# Reading mutations in a minibinder against a DUF2267 protein

The target is a bacterial DUF2267 domain-containing protein, or possibly one domain of it. The site spans helices and neighbouring loops, mixing hydrophobic and charged side chains.

Target sequence: MNFEKYVANGNLFLKELAEELGVPGDKDRAGRILRAVLHALRRRLTPEEFLDLLAQLPMCIKAIAVDGWRITESPDKSIKHVEDLIHAVMEEDRRTAARDLGNEQHAKEAIKAVIRVIKRHVSDGEIKDVEAELPKQLREFIEEA

Starting sequence of the helical, 93-residue minibinder: SEGDEFFIALLKGLFKNNPKEGYKAFKKLGIIDEEEFIDDATEIALEYPEDELVEIVLEVLKYIAENNPDEDIRRLAREKYEKLKKAYEERRR

The two are predicted to dock like this:
């Protein structure tokens, strides 16, 4: 495997995300926010569905997404509403949440930005499969992003 | 290197405490070449022989050696398992 090629593709993804977040050039912040959103989604989706989503993302993004994963844990179904997702993301970025995400409204916009970038890189079918596992409010949030 | 860091993170994230589910997940992620994976995982653990990484790689190599449907893949995994185990034990002394 050519991991230097994967690093370049991962950096392009992070550059795109930093621009979407309104912090062009700040790949470290983009990476921390991306990690937090992916780990929060990981908590809510079945492992099978999360892996299907990752299969369409660059290798380095896959590595970020699976870091620290306990694959055998059941989905956290207490994540039902948009505010639950926002809190889960802020928990995943706990040490730097205030700097990276700000208040809940700014965090909501950052999550939407991550979702928009993901939607540009994965098929519509895969997005629909993710939505099918989610309660209505979260499904609509992903659609409206 | 940055590429090495991402591969180490991938190995740890997928395989820690669960080599069977981790290898299934690895294949589902569209990482295609089992021989290349076996070689690269062995070489990264030889290059960065910290206890957690080496133990993870040894567990996944053992799983492949015992369970892969392809005899050539099983043999390669066993060979790399013994190579890594021997090198790691010698360094710990």
């Amino acid at each position: 495997m050519n991991f230097e090629k994967y690093v370049a593709n991962g950096n392009l993804f992070l550059k795109e995300l930093a621009e979407e977040l309104g912090v062009p050039g700040d790949k470290d912040r983009a990476g921390r926010i991306l990690r937090a959103v992916l780990h929060a989604l990981r908590r809510r989706l079945t492992p099978e569905e999360f892996l299907d989503l990752l299969a369409q993302l660059p290798m380095c993004i896959k590595a970020i997404a699976v870091d620290g994963w306990r694959i055998t844990e059941s989905p956290d179904k207490s994540i039902k509403h948009v505010e639950d997702l926002i809190h889960a993301v802020m928990e995943e970025d706990r040490r730097t949440a205030a700097r990276d995400l700000g208040n809940e409204q700014h965090a909501k916009e950052a999550i939407k930005a991550v979702i928009r970038v993901i939607k540009r890189h994965v098929s519509d079918g895969e997005i629909k499969d993710v939505e099918a596992e989610l309660p209505k409010q979260l499904r609509e949030f992903i659609e409206e992003a | 290197s940055e590429g090495d860091e991402f591969f180490i993170a991938l190995l740890k994230g997928l395989f820690k405490n669960n080599p069977k589910e981790g290898y299934k997940a690895f294949k589902k992620l569209g990482i295609i070449d089992e021989e290349e994976f076996i070689d690269d995982a062995t070489e990264i653990a030889l290059e960065y022989p910290e206890d957690e990484l080496v133990e993870i790689v040894l567990e996944v190599l053992k799983y492949i050696a015992e369970n892969n449907p392809d005899e050539d893949i099983r043999r390669l995994a066993r060979e790399k398992y013994e190579k890594l185990k021997k090198a790691y034990e010698e360094r710990r002394r």

At the start, the binder's first helix lies against target F3, V7, C60, A63, I64 and V66. Its second helix meets the patch around target L51, and its third reaches target M1. All structures and outcomes here are computed, with a prediction rather than an assay deciding each comparison.

Each mutant is made from, and compared with, the best design so far. Only mutations from an improved mutant carry forward.

## G3Y

Can you say whether the binder attaches better after G3Y?

Prediction: No, it attaches less well.

Binder G3, in the first helix, just grazes target F3, E4 and V7. With tyrosine there, the binder cannot be placed reliably. Glycine has no side chain, so a large ring probably crowds this close approach.

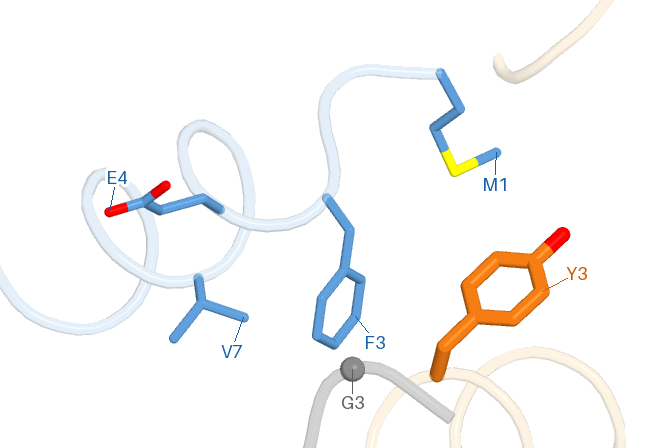
G3Y, with the old residue gray, the new one orange, and target M1, F3, E4 and V7 blue. Here and below, any dashes link polar atoms that lie close in one sampled model; the text follows the consensus of the predictions, so the two can differ.

## L10H

Does L10H strengthen binding to the target?

Prediction: No, binding gets weaker.

Binder L10, also in the first helix, rests on target A63. The histidine mutant has no dependable bound arrangement, plausibly because a polar ring is a poor partner for alanine's methyl group.

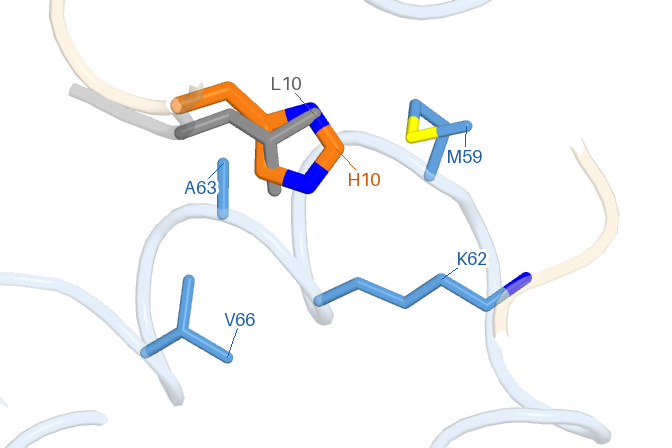
L10H beside target M59, K62, A63 and V66.

## A9M

Would the binder bind better or worse after A9M?

Prediction: Better.

Binder A9 makes no lasting contact, whereas methionine reaches from the first helix to target A63, I64 and D67. Covering this extra surface seems to outweigh the loss of a hydrogen bond from binder E36 to the target M1 backbone. We keep A9M.

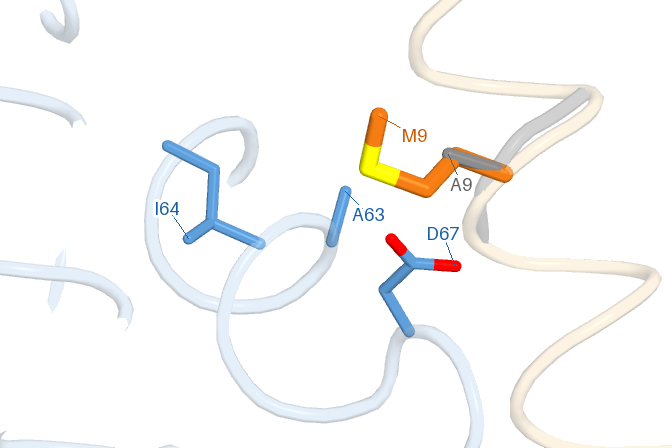
A9M beside target A63, I64 and D67.

## N17T

Hypothetically, would N17T make binding worse or better?

Prediction: Better.

Binder N17 sits in a loop without a steady partner. Threonine brushes the target loop from W69 to T72. Its short, branched side chain may fit there more easily, though such light contacts explain little. N17T carries forward.

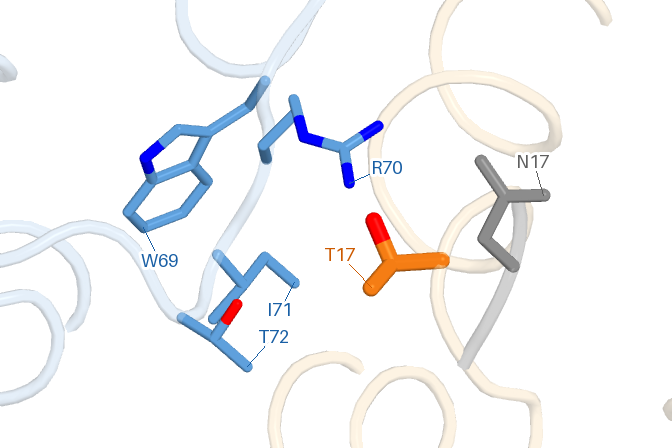
N17T with target W69, R70, I71 and T72.

## L10K/E36L

After L10K/E36L, does the binder attach better than before?

Prediction: No, it attaches far less well.

Binder L10 touches target F3 and A63, while third-helix E36 meets target M1 and forms a salt bridge with target K5. The mutant has no trustworthy placement. Burying lysine's charge is a likely cost, but leucine at 36 also cannot form the salt bridge, and we cannot separate the two.

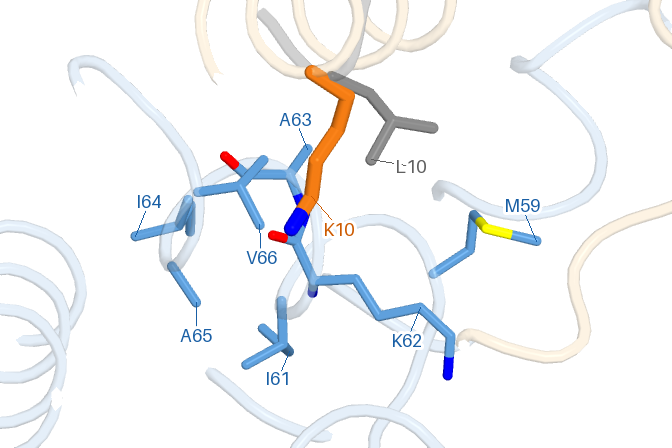
L10K, overlaid on the earlier design's pose, with target M59, I61, K62, A63, I64, A65 and V66.

## F6Y/I44L/L46I

Does F6Y/I44L/L46I strengthen binding?

Prediction: Yes, it strengthens binding.

At binder position 6, tyrosine adds a hydroxyl and keeps the ring's contacts with target F3, C60, A63 and I64. Third-helix positions 44 and 46 have no steady target partner before or after. The contacts leave the gain unexplained, and all three mutations carry forward together.

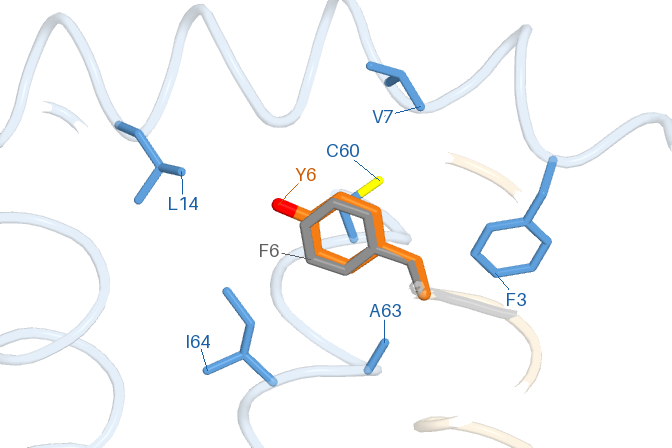
F6Y among target F3, V7, L14, C60, A63 and I64.

## R91Y

Would binding be better or worse after R91Y?

Prediction: Neither, it should be similar.

Position 91, in the binder's fifth helix, does not engage the target as arginine or tyrosine, which likely explains the indifference. R91 stays.

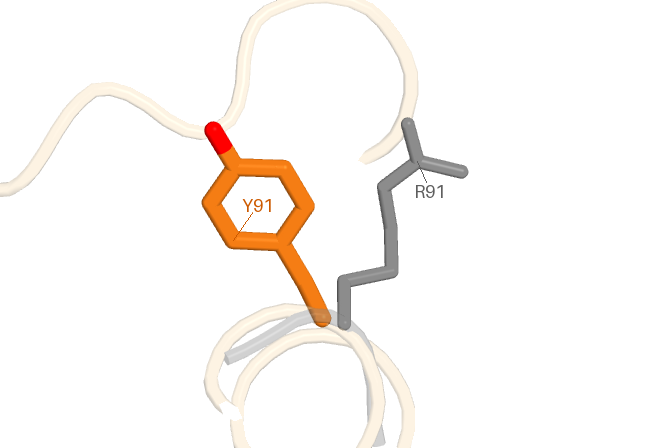
R91Y, with no target residue close enough to draw.

## E59N

Suppose we make E59N: is binding worse or better?

Prediction: Neither better nor worse.

This removes a charge from the binder's fourth helix, where neither side chain holds a target contact. E59 stays.

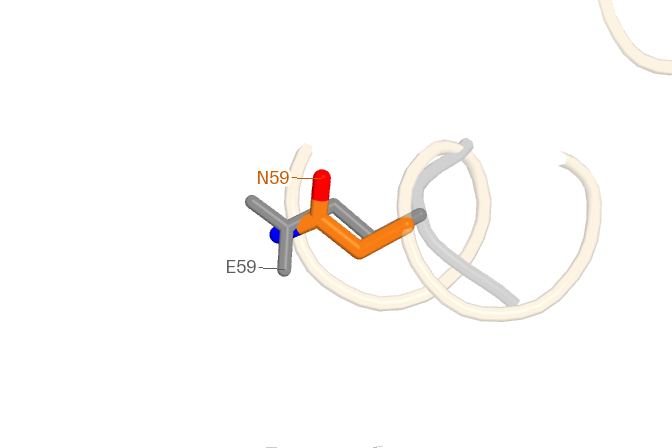
E59N, with no target residue within drawing range.

## D4E/L29K/L44A

Can you say whether the binder attaches better after D4E/L29K/L44A?

Prediction: No, it attaches much less well.

Binder L29, in the second helix, nestles against target L51, L54 and K62. Lysine trades these for a salt bridge with target D52. Binder D4 lies near the like-charged target E4, and its replacement touches target F3. Position 44 remains out of steady contact.

The binder shifts, gaining contacts through its Y6 and L10 but losing hydrogen bonds to target E4 and a salt bridge to target K27. Giving up leucine's hydrophobic fit is a plausible cause, although it is not tested alone.

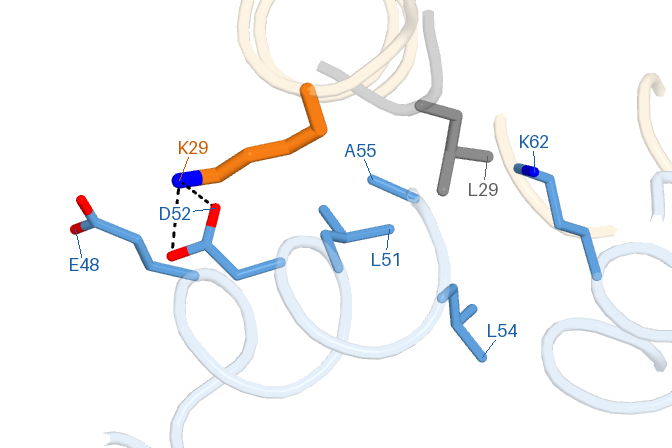
L29K with target E48, L51, D52, L54, A55 and K62.

## G3L/L10S/E36H

Does G3L/L10S/E36H strengthen binding?

Prediction: No, binding gets far weaker.

Beforehand, binder G3 hydrogen-bonds through its backbone to target E4, binder L10 meets target F3 and A63, and binder E36 pairs with target K5. Afterwards, no convincing complex emerges. Crowding at 3, lost hydrophobic surface at 10 and lost charge at 36 could each contribute.

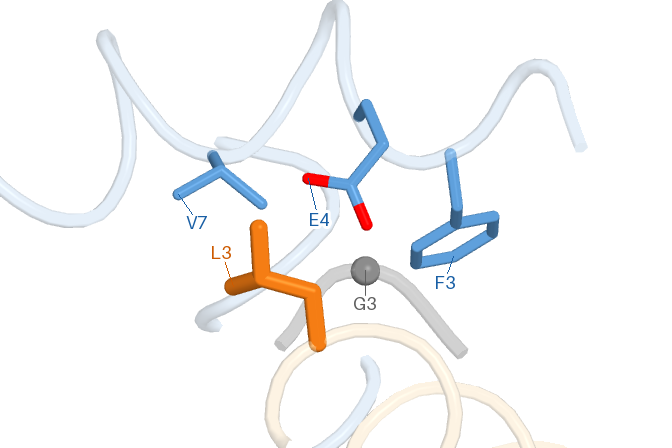
G3L, overlaid on the earlier design's pose, with target F3, E4 and V7.

## N18S/I31V

Would the binder bind better or worse after N18S/I31V?

Prediction: Better.

Both are binder loop positions, and 18 has no steady target contact either way. Valine at 31 keeps isoleucine's contact with target M59 and adds target K62. Binder Y6 trades target F3 for M59, binder L10 gains target K62, and binder D40 gains target F3.

The like-charge approach of binder D4 to target E4 disappears, as does binder E2's salt bridge to target K27. The benefit may come from this wider resettling. We keep both mutations.

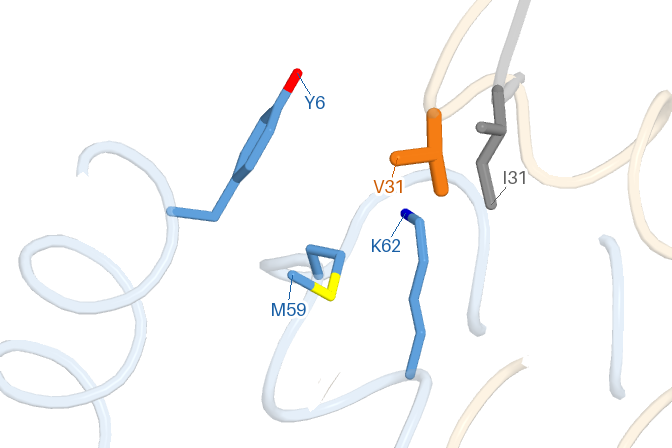
I31V beside target Y6, M59 and K62.

## L14F/K62E

Hypothetically, would L14F/K62E make this binder worse or better at binding?

Prediction: Far worse.

Binder L14, in the first helix, touches target V66, and phenylalanine also reaches target L51. However, binder V31 loses target M59 and K62, and binder Y6 slips from target M59 back to F3. The larger ring may wedge the surfaces apart. The binder's own position 62, in its fourth helix, makes no steady target contact, but its charge reversal could matter too.

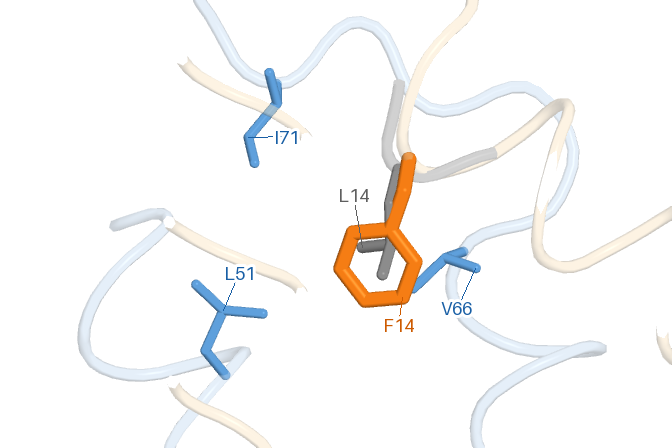
L14F beside target L51, V66 and I71.

## L14V/D40V

After L14V/D40V, does the binder attach better?

Prediction: No, about as before.

The valines keep the old partners: target V66 for binder position 14, and target M1 and F3 for third-helix position 40. Binder L29 gains a backbone hydrogen bond to target K62, with no evident net benefit. Neither mutation is kept.

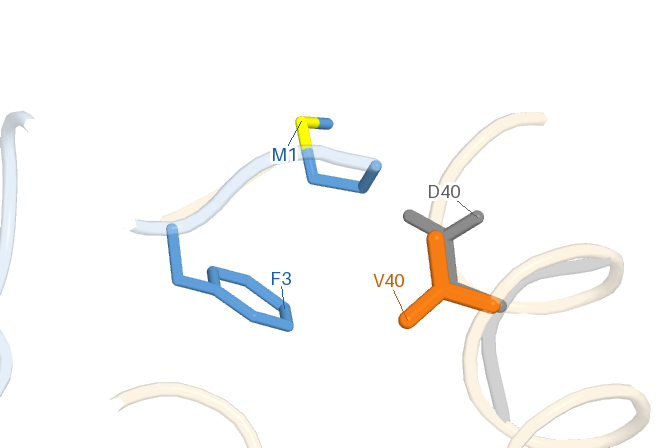
D40V beside target M1 and F3.

## F7M

Does F7M strengthen binding?

Prediction: No, binding stays about the same.

Binder F7 leans from the first helix against target F3, and so does methionine. This contact apparently does not require an aromatic ring. F7 stays.

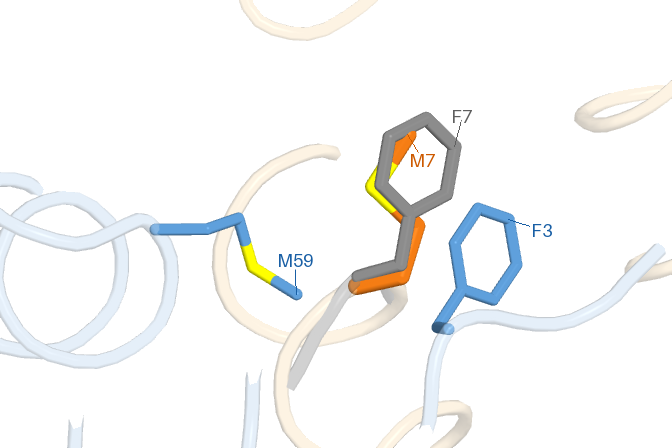
F7M beside target F3 and M59.

## F37L/V54S

Would binding be better or worse after F37L/V54S?

Prediction: Better.

These positions, in the binder's third and fourth helices, lack steady target contacts before and after. Elsewhere, binder T17 gains a hydrogen bond to the target W69 backbone, suggesting an indirect effect through the binder's fold. Both mutations carry forward.

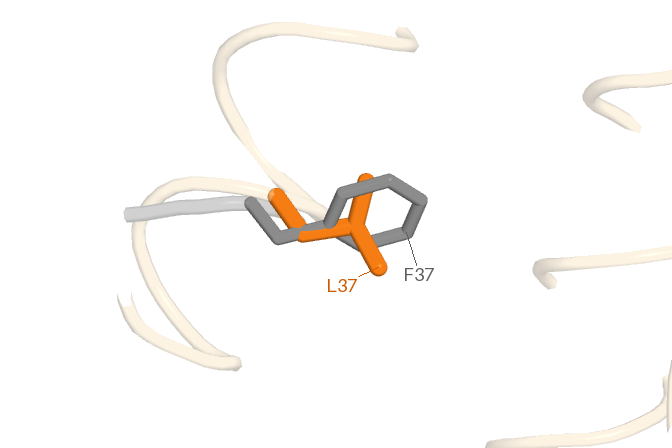
F37L, with no target residue near enough to show.

## L10S/D40W

Suppose we make L10S/D40W: is binding worse or better?

Prediction: Much worse.

Binder L10 presses against target K62 and A63, whereas serine only skims target M59, A63 and V66. Tryptophan at 40 retains target M1 and F3. Backbone hydrogen bonds from binder E2 and G3 to target E4 vanish, and binder Y6 loses target M59. The other position 10 mutants make serine a likely culprit, though tryptophan's bulk may contribute.

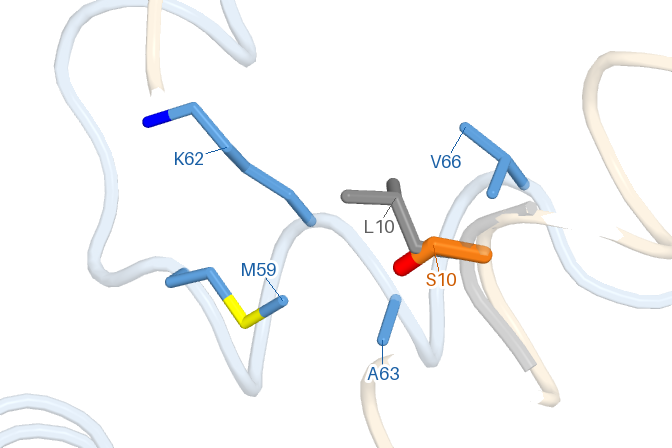
L10S beside target M59, K62, A63 and V66.

## V31I

Can you say whether the binder attaches better after V31I?

Prediction: No, about as before.

Restoring isoleucine to this binder loop preserves contacts with target Y6, M59 and K62, but drops a backbone hydrogen bond to target Y6. This cautions against crediting the earlier N18S/I31V gain to valine alone. V31 stays.

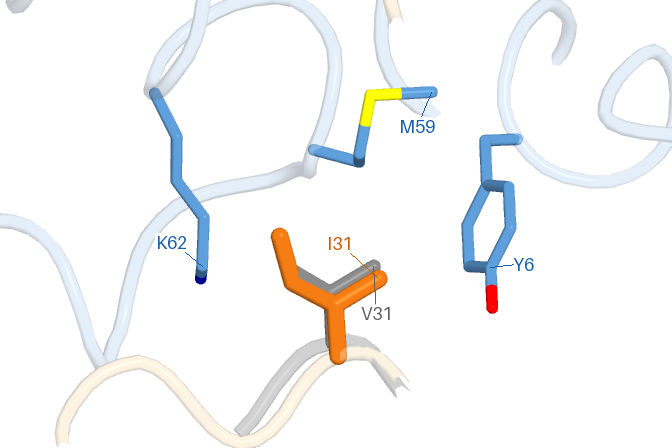
V31I beside target Y6, M59 and K62.

## E43D

Does E43D strengthen binding?

Prediction: No, binding stays about the same.

Binder E43, in the third helix, touches target M1. The shorter aspartate keeps both charge and contact, so length seems to matter little. E43 stays.

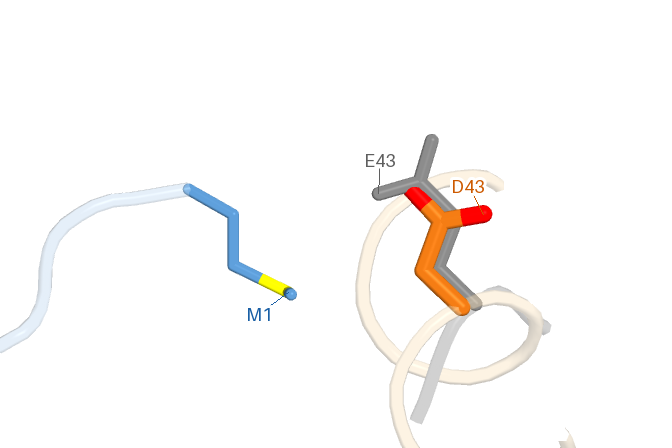
E43D beside target M1.

## The resulting design

The overall best design carries F6Y/A9M/N17T/N18S/I31V/F37L/I44L/L46I/V54S. It is predicted to bind far better than the start, with a confidently modelled interface.

Final sequence: SEGDEYFIMLLKGLFKTSPKEGYKAFKKLGVIDEEELIDDATELAIEYPEDELSEIVLEVLKYIAENNPDEDIRRLAREKYEKLKKAYEERRR

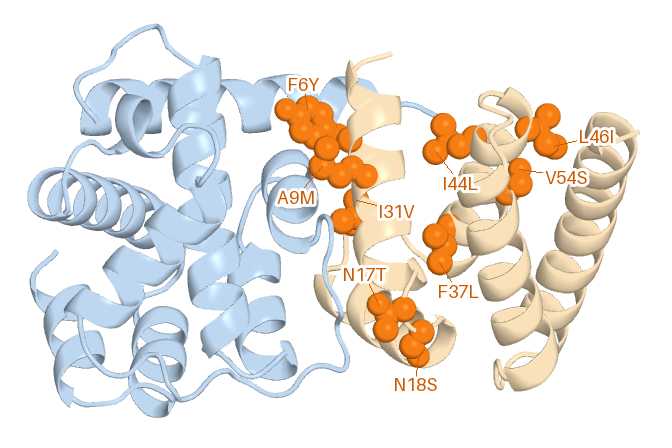
The final complex, with the target pale blue, the binder pale orange, and side chains that differ from the start as orange spheres.

## What does this target want from a binder?

The predictions favor a largely hydrophobic first helix: an aromatic ring at binder position 6, methionine at 9 and leucine at 10, all gathered around target A63. Position 7 accepts phenylalanine or methionine, and 14 appears to accept leucine or valine. Glycine suits position 3, where the backbone approaches target E4.

Alongside, the favored designs set binder L29 against target L51 and L54, and valine or isoleucine at 31 against target M59. Polar contacts complete the interface, with binder T17 bonding to the target W69 backbone and binder K28, never mutated here, pairing with target D52.

The predictions argue against bulk at binder position 3 and polar or charged side chains at 10. Lysine at 29 and phenylalanine at 14 are also suspect, though each appears only alongside other mutations. Both make a new contact while established ones disappear, so judge a mutation by what happens across the whole interface.